# Antibody Fv designs against octopus profilin

The target is octopus profilin: MNSLAFAPASHYHQNSSWKKWLEHLLKNFKNLELREAGLVLHSGLTLSRSKGFKITNKELQHIGNCFCDPTIELISLNGITYCIKVFTPTQLVAFNGARYVVISKTQSMFIILLCSSPKKSRALSDWLKIAASKIIDPQP

The starting Fv, numbered sequentially along each chain: VH: QVQLKESGPGLVAPSQSLSITCTVSGLSSEDDADNWVRQPPGKGLEWLGMIFSNGSALYNSTLKSRLSISKDNSKSQIFLKMNSLQTIDDARYYCVRTHGYDNYILYWGQGTLVTVSA VL: QAVVTQESALTTSPGETVTLTCRSSTGAVTDDNYINWVQEKPDHLFTGLIGAEDERLPGVPARFSGSLIGDKAALTITGAQTEDEAIYFCALSYRYKFVFGGGTKLTVL

Predicted starting complex, target first:
């Protein structure tokens, strides 16, 4: 089940609702080999993250640049370098061996998922694009 | 249903510039891309370049110095400009919409014929 | 620069199964190449058939299927029909930049 009822409601802006949303995502999509996730504002503030998810400000800034510059070929996350496979105005998918990073960009945040399968990365990216389109971005 | 329609000059003198407009009707995703493809008479297809909704563009590397692709989202139009035309640029020019994630070729325009002659 | 090679022509009969292939000069064709198959009918009528190696586009008859076979991409028409007489192009892409094959003229007699 991938119901959008699990996305935070538009009137709900507390960090606890983002944490519950992320926990539910990880639990319901374990069969897609989703390992880690983070919700990170473009400003650098992490709204919620799974255990083990890490991103530096330098890594985040470079990821942001990839959504505007299609000539960039690599990203890094937690010191690991990934080759970009998909880049659109709202989606980025990158890989290192069997590790895949799936990112959706909203107006104010990146939703960053790590998974371990090429086919699962496509399903996650498709789902994430839909879920992200229905999230009302928090304001500063 | 998305429809793509190219409009171009038909005949262009050698060494002049080509401008072609693709008008898009129907719904589209912000992650779809619009491509220019040409087919010279009796020959195969050649990809020229593409543009995303945010204006980011990629070009065929052998033609990049002569090409410019732009768009006007408010008019749902995509533009191709090519400089320094010669007779080798005779072709039917198509706009082609692709899905941004997996680059599916979704829709083709009918194409517009361009002939370079004095 | 990659060169994408297809059979120049194939002949089949109604009801027969035919397979068109697509290969790259730079190595094996894989799912990283985002393979597309496109049909051209007279007069310059282009229609997408298959994307992402094996996914039929909406409205494409089930007799068309795509696959990766060995180092090549393949388009299989199971139970060919006379209206399938056309030119079929494969397109490989890397980082959204397409290279098209030369096209296969399919004749259905």
């Amino acid at each position: 089940m991938n119901s959008l009822a699990f996305a935070p409601a538009s009137h709900y802006h507390q960090n606890s609702s983002w944490k519950k949303w992320l926990e539910h995502l990880l639990k319901n999509f374990k069969n897609l080999e989703l390992r880690e996730a983070g919700l990170v504002l473009h400003s650098g503030l992490t709204l919620s993250r799974s255990k083990g998810f890490k991103i530096t400000n330098k890594e985040l800034q470079h990821i942001g640049n990839c959504f505007c510059d299609p000539t960039i070929e690599l990203i890094s996350l937690n010191g690991i370098t990934y080759c970009i496979k998909v880049f659109t105005p709202t989606q980025l998918v990158a890989f290192n061996g069997a590790r895949y990073v799936v990112i959706s960009k909203t107006q104010s945040m990146f939703i960053i998922l790590l998974c371990s399968s090429p086919k699962k990365s496509r399903a996650l990216s498709d789902w994430l694009k839909i879920a992200a389109s229905k999230i009302i971005d928090p304001q500063p | 249903q998305v429809q793509l329609k190219e409009s171009g000059p038909g005949l262009v003198a050698p060494s002049q510039s080509l401008s072609i407009t693709c008008t898009v009707s129907g719904l589209s995703s912000e992650d779809d891309a619009d491509n220019w493809v040409r087919q010279p008479p009796g020959k195969g297809l050649e990809w020229l370049g593409m543009i995303f909704s945010n204006g980011s563009a990629l070009y065929n590397s052998t033609l990049k110095s002569r090409l410019s692709i732009s768009k006007d989202n408010s008019k749902s139009q995509i533009f191709l400009k090519m400089n320094s035309l010669q007779t080798i640029d005779d072709a039917r020019y198509y706009c082609v919409r692709t899905h941004g994630y997996d680059n599916y070729i979704l829709y083709w325009g009918q194409g517009t014929l361009v002939t370079v002659s004095a | 620069q990659a060169v994408v090679t297809q059979e120049s022509a194939l002949t089949t009969s109604p009801g027969e199964t035919v397979t068109l292939t697509c290969r790259s000069s730079t190595g094996a064709v894989t799912d990283d190449n985002y393979i597309n198959w496109v049909q051209e009918k007279p007069d310059h009528l282009f229609t997408g058939l298959i994307g992402a190696e094996d996914e039929r586009l909406p409205g494409v008859p089930a007799r068309f299927s795509g696959s990766l076979i060995g180092d090549k991409a393949a388009l299989t028409i199971t139970g060919a029909q006379t209206e399938d007489e056309a030119i079929y192009f494969c397109a490989l892409s890397y980082r959204y930049k397409f290279v098209f094959g030369g096209g296969t003229k399919l004749t259905v007699l």

All structures and binding outcomes here come from computation, and none is measured.

## Heavy-chain L58Y

Note on heavy-chain L58Y: predicted binding goes down sharply. In the starting design, which serves as the template, L58 in CDR-H2 packs against target P70 and F87. The mutant has no reliable pose, but a plausible reading is that tyrosine is too bulky for this hydrophobic spot. The template keeps leucine.

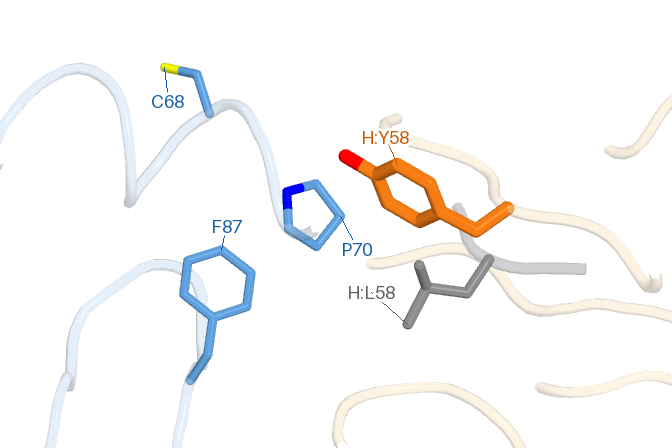
Heavy-chain L58Y near target C68, P70 and F87, with the old side chain gray, the new one orange and target residues blue. Throughout, dashed lines are the polar contacts of just the one model drawn; the description keeps to bonds found in a majority of the models.

## Heavy-chain D31Q+F52L+L58I and light-chain Y34Q

As a result of these four mutations, much of the predicted affinity is lost. In the template, heavy-chain D31 (CDR-H1) hydrogen-bonds to target T88 and T90 and forms a salt bridge with K129. Heavy-chain F52 (CDR-H2) packs on target F87, T88 and P89 alongside L58, while light-chain Y34 (CDR-L1) only grazes target K85 and V86.

The design removes a charge and reshapes a hydrophobic patch at once. It yields no trustworthy pose, blame cannot be assigned, and nothing carries forward.

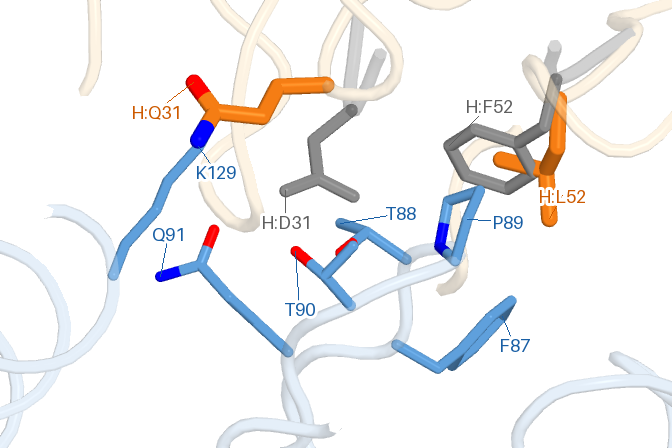
Heavy-chain D31Q+F52L, laid onto the template's pose, near target F87, T88, P89, T90 and K129.

## Light-chain R95L+Y96L

Honestly, the light-chain R95L+Y96L mutant looks like a long step backward in the prediction. In the template's CDR-L3, R95 hydrogen-bonds to the backbone of target P70 and I72 and packs on E73 and F87. Neighboring Y96 packs on target F87 and bonds to its backbone. Leucine side chains cannot make hydrogen bonds, which may be why no convincing pose emerges. The template is unchanged.

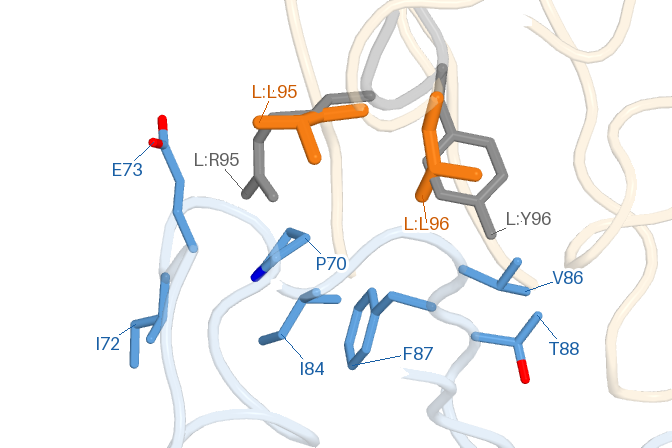
Light-chain R95L+Y96L near target P70, I72, E73 and F87.

## Heavy-chain E30R+D31Y+F52L and light-chain D31L

Note on this quadruple mutant: modelled binding drops steeply. Heavy-chain E30 (CDR-H1) rests on target T90 in the template, and light-chain D31 (CDR-L1) has no consistent contact. Heavy-chain D31 and F52 are again replaced together. Exchanging two CDR-H1 acids for arginine and tyrosine probably suits target K129 poorly, but without a dependable pose the effects cannot be separated. The design is set aside.

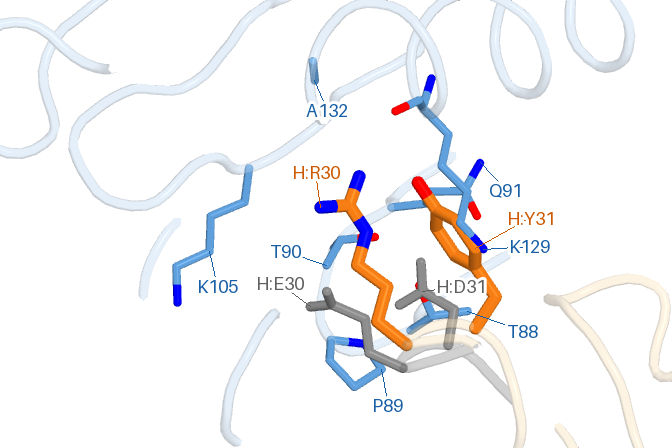
Heavy-chain E30R+D31Y, laid onto the template's pose, near target T88, T90 and K129.

## Heavy-chain D31R+N54Y

As a result of heavy-chain D31R+N54Y, predicted affinity falls far below the template's. D31R puts a positive charge where an acid paired with target K129. N54Y enlarges a CDR-H2 residue that hydrogen-bonds to the backbone of target F67 and packs on P89. Repulsion or crowding could explain the result, though the mutant's placement is too uncertain to tell. Neither mutation is kept.

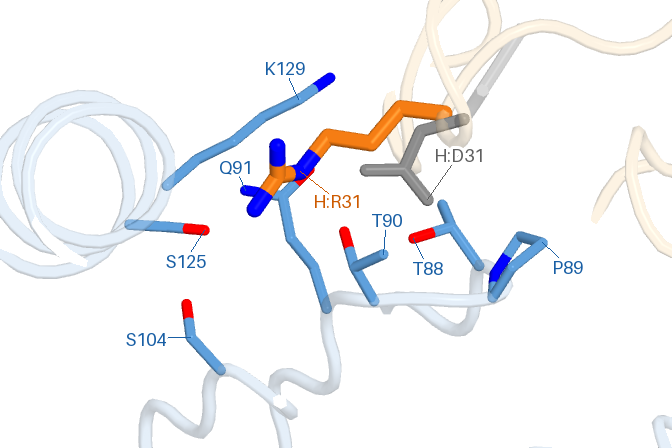
Heavy-chain D31R, laid onto the template's pose, near target T88, T90 and K129.

## Light-chain R95T

Honestly, light-chain R95T looks like a major setback for predicted binding, and no reliable pose is found. This single mutation shows that the template depends on R95. Threonine is probably too short to reach the backbone carbonyls of target P70 and I72, and apparently nothing else here compensates. R95 stays.

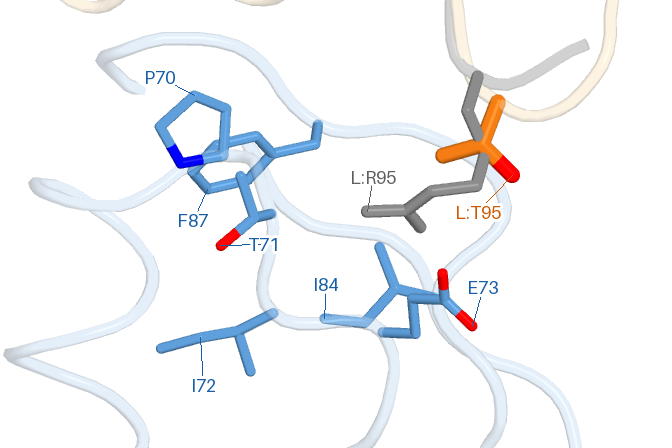
Light-chain R95T near target P70, I72, E73 and F87.

## Heavy-chain D102R and light-chain Y96R

Note on heavy-chain D102R and light-chain Y96R: predicted binding goes up. D102 in CDR-H3 has no steady contact, whereas R102 forms a salt bridge with target D126 and packs on R122, despite their like charges. Light-chain R96 gives up the tyrosine's hold on target F87 and only brushes F87 and T88. Light-chain R95 also loses its F87 packing.

Elsewhere, heavy-chain F52 gains contact with target P70, L58 with T71, and Y101 with the R122 backbone. The new salt bridge is a plausible source of the gain, but neither mutation is tested alone. This design becomes the template.

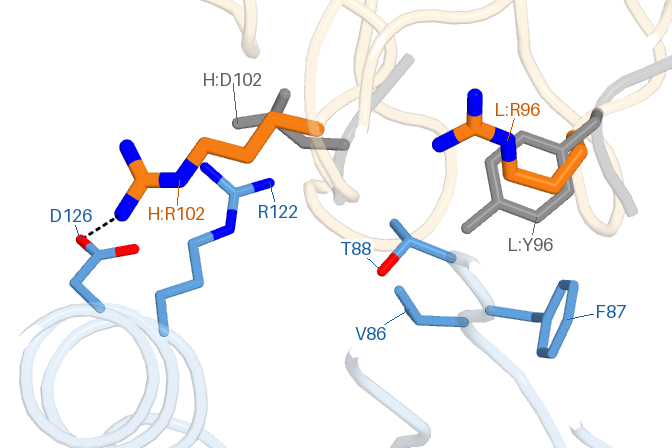
Heavy-chain D102R and light-chain Y96R near target F87, T88, R122 and D126.

## Heavy-chain L58Y

As a result of heavy-chain L58Y on the new template, predicted affinity is lost. Leucine packs on target P70 and T71, while tyrosine keeps only P70. Heavy-chain F52 and S56 also lose P70, and N54 loses its bond to the target F67 backbone. The larger ring seems to unsettle CDR-H2, consistent with its earlier result. L58 stays.

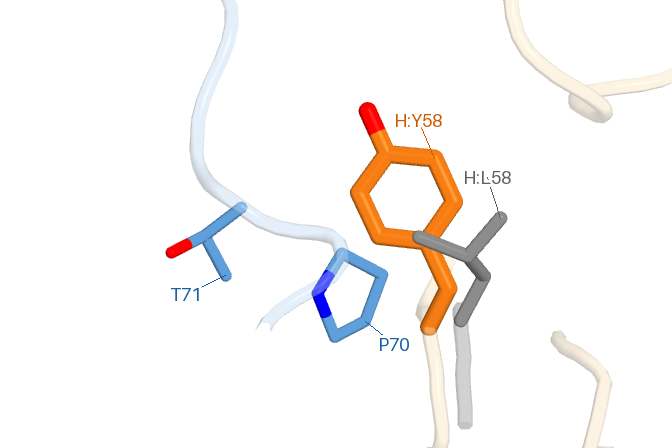
Heavy-chain L58Y near target P70 and T71.

## Heavy-chain N54W+Y101D

Honestly, heavy-chain N54W+Y101D looks like a large step backward in the model, with no credible pose. Tryptophan replaces the small asparagine that bonds to the target F67 backbone. In CDR-H3, Y101 packs on target V86 and S125 and hydrogen-bonds to D126 and the R122 backbone. Aspartate would shed that packing and could repel target D126. Either mutation may be responsible, and both are dropped.

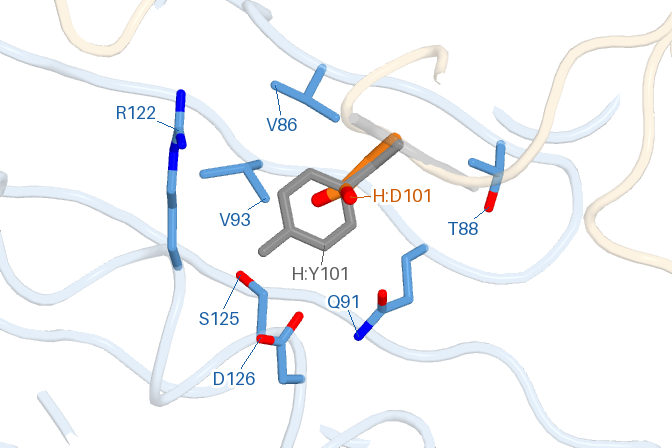
Heavy-chain Y101D, laid onto the template's pose, near target V86, R122, S125 and D126.

## Heavy-chain E30I+Y101L and light-chain D32L+R95N

Note on these four mutations: computed binding rises. Heavy-chain I30 packs on target T90, as the glutamate did. Heavy-chain L101 leaves the target helix around R122 for the strand residues V86, F87, T88 and Q91. Light-chain D32L (CDR-L1) trades a salt bridge with target K85 for hydrophobic packing on F95.

Light-chain N95 gives up the arginine's backbone bonds and instead hydrogen-bonds to target K85. Light-chain R96 takes over the bonds to target P70 and I72 and packs on I84. This handover may explain why R95 is replaceable now, when it was not beside Y96. All four mutations enter the template, with the credit shared.

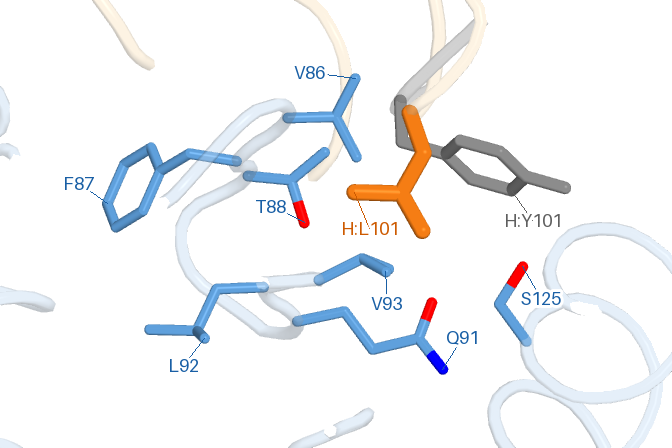
Heavy-chain Y101L near target V86, F87, T88 and Q91.

## Heavy-chain A57M and light-chain N95Q

As a result of heavy-chain A57M and light-chain N95Q, predicted affinity is neither gained nor lost. Position 57 in CDR-H2 only skims target P70 and T71 with either side chain. Light-chain Q95 swaps the hydrogen bond to target K85 for packing on it and a bond to the I84 backbone. Light-chain R96 releases target P70, I72 and I84 and bonds to the F87 backbone. These exchanges seem to balance, and the template stands.

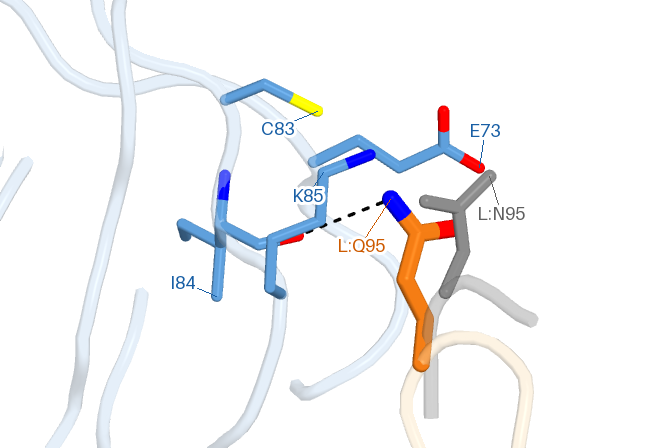
Light-chain N95Q near target I84 and K85.

## Heavy-chain L101Y

Honestly, heavy-chain L101Y looks like a step backward in predicted binding. The restored tyrosine regains its hydrogen bonds to target D126 and the R122 backbone and packs on V86, S125 and D126, but loses F87, T88 and Q91. This reversion isolates the position and suggests that leucine's fit against the strands is worth more here than tyrosine's polar bonds. L101 stays.

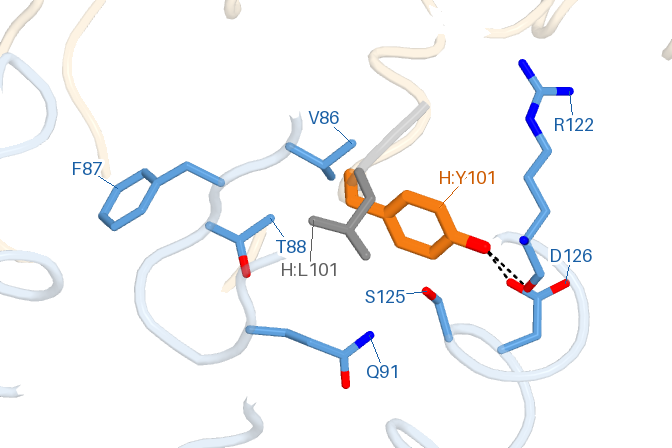
Heavy-chain L101Y near target V86, F87, T88, Q91, R122 and D126.

## Heavy-chain F52Y and light-chain E53T

Note on heavy-chain F52Y and light-chain E53T: predicted binding goes down. Y52 retains the packing on target P70, F87 and P89 and adds a hydrogen bond to the F87 backbone. E53T in CDR-L2 removes a salt bridge with target R122, which light-chain E55 picks up.

Light-chain D31 also loses its backbone bond to target R122, and light-chain N95 and R96 lose their K85 contacts. A loosened light-chain grip may outweigh the added bond, though the two mutations are not separated. Neither is kept.

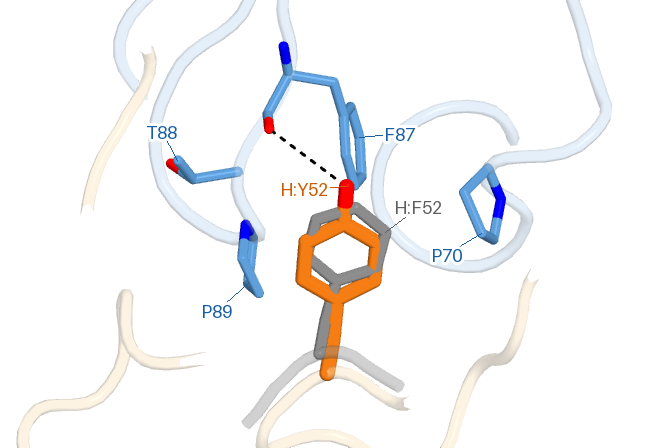
Heavy-chain F52Y near target P70, F87, T88 and P89.

## Heavy-chain G100A

As a result of heavy-chain G100A, predicted affinity is gained. Glycine in CDR-H3 lies at the edge of contact with target T88, and alanine only grazes V86, F87 and T88. Heavy-chain D31 loses its hydrogen bonds to target T88 and T90, and L101 loses its V86 packing. The contacts do not explain the gain, although alanine might stiffen the loop. The mutation is kept.

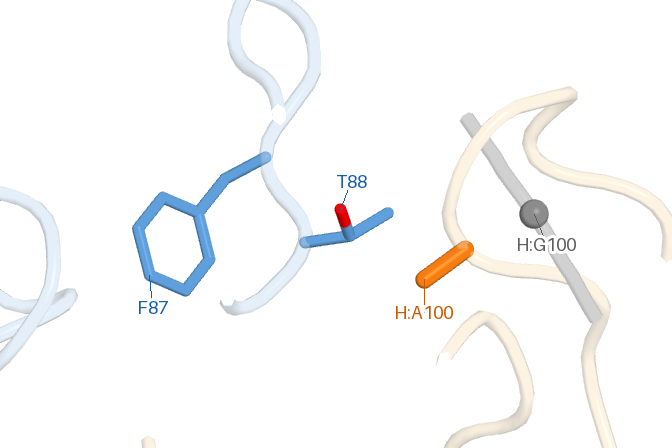
Heavy-chain G100A near target F87 and T88.

## The final design

The best design carries heavy-chain E30I+G100A+Y101L+D102R and light-chain D32L+R95N+Y96R. It is predicted to bind far better than the start, with a confidently modelled interface.

Its sequence: VH: QVQLKESGPGLVAPSQSLSITCTVSGLSSIDDADNWVRQPPGKGLEWLGMIFSNGSALYNSTLKSRLSISKDNSKSQIFLKMNSLQTIDDARYYCVRTHALRNYILYWGQGTLVTVSA VL: QAVVTQESALTTSPGETVTLTCRSSTGAVTDLNYINWVQEKPDHLFTGLIGAEDERLPGVPARFSGSLIGDKAALTITGAQTEDEAIYFCALSYNRKFVFGGGTKLTVL

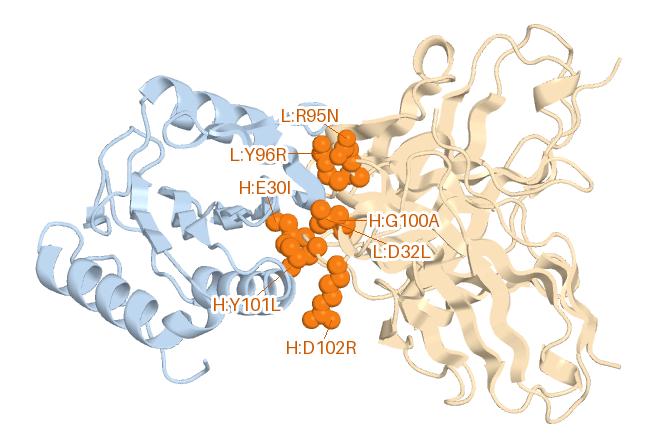
The final complex, with profilin pale blue, the Fv pale orange and side chains that differ from the start as orange spheres.

## What the predictions favor

Around target P70, T71, F87 and P89, the predictions favor close hydrophobic packing from heavy-chain F52 and L58, with a small polar N54 bonding to the target F67 backbone. Along the target strands, they favor leucine at heavy-chain 101 against T88 and Q91, with alanine beside it at 100. Light-chain L32 on target F95 and N95 on K85 also fit, though both arrive within a group of mutations.

Both CDR-L3 arrangements that are carried forward use an arginine, at light-chain 95 or 96, and the best design has R96 bonding to the backbone of target P70 and I72. The target helix takes complementary charges: heavy-chain D31 for K129, heavy-chain R102 for D126 and light-chain E53 for R122.

The clearest things to avoid are tyrosine at heavy-chain 58, tyrosine in place of heavy-chain L101, and shortening light-chain R95 with no neighboring arginine to take over. Replacing heavy-chain D31 or F52, or putting an aromatic residue at heavy-chain 54, also accompanies weaker predicted binding, but only in combinations that leave the individual costs uncertain.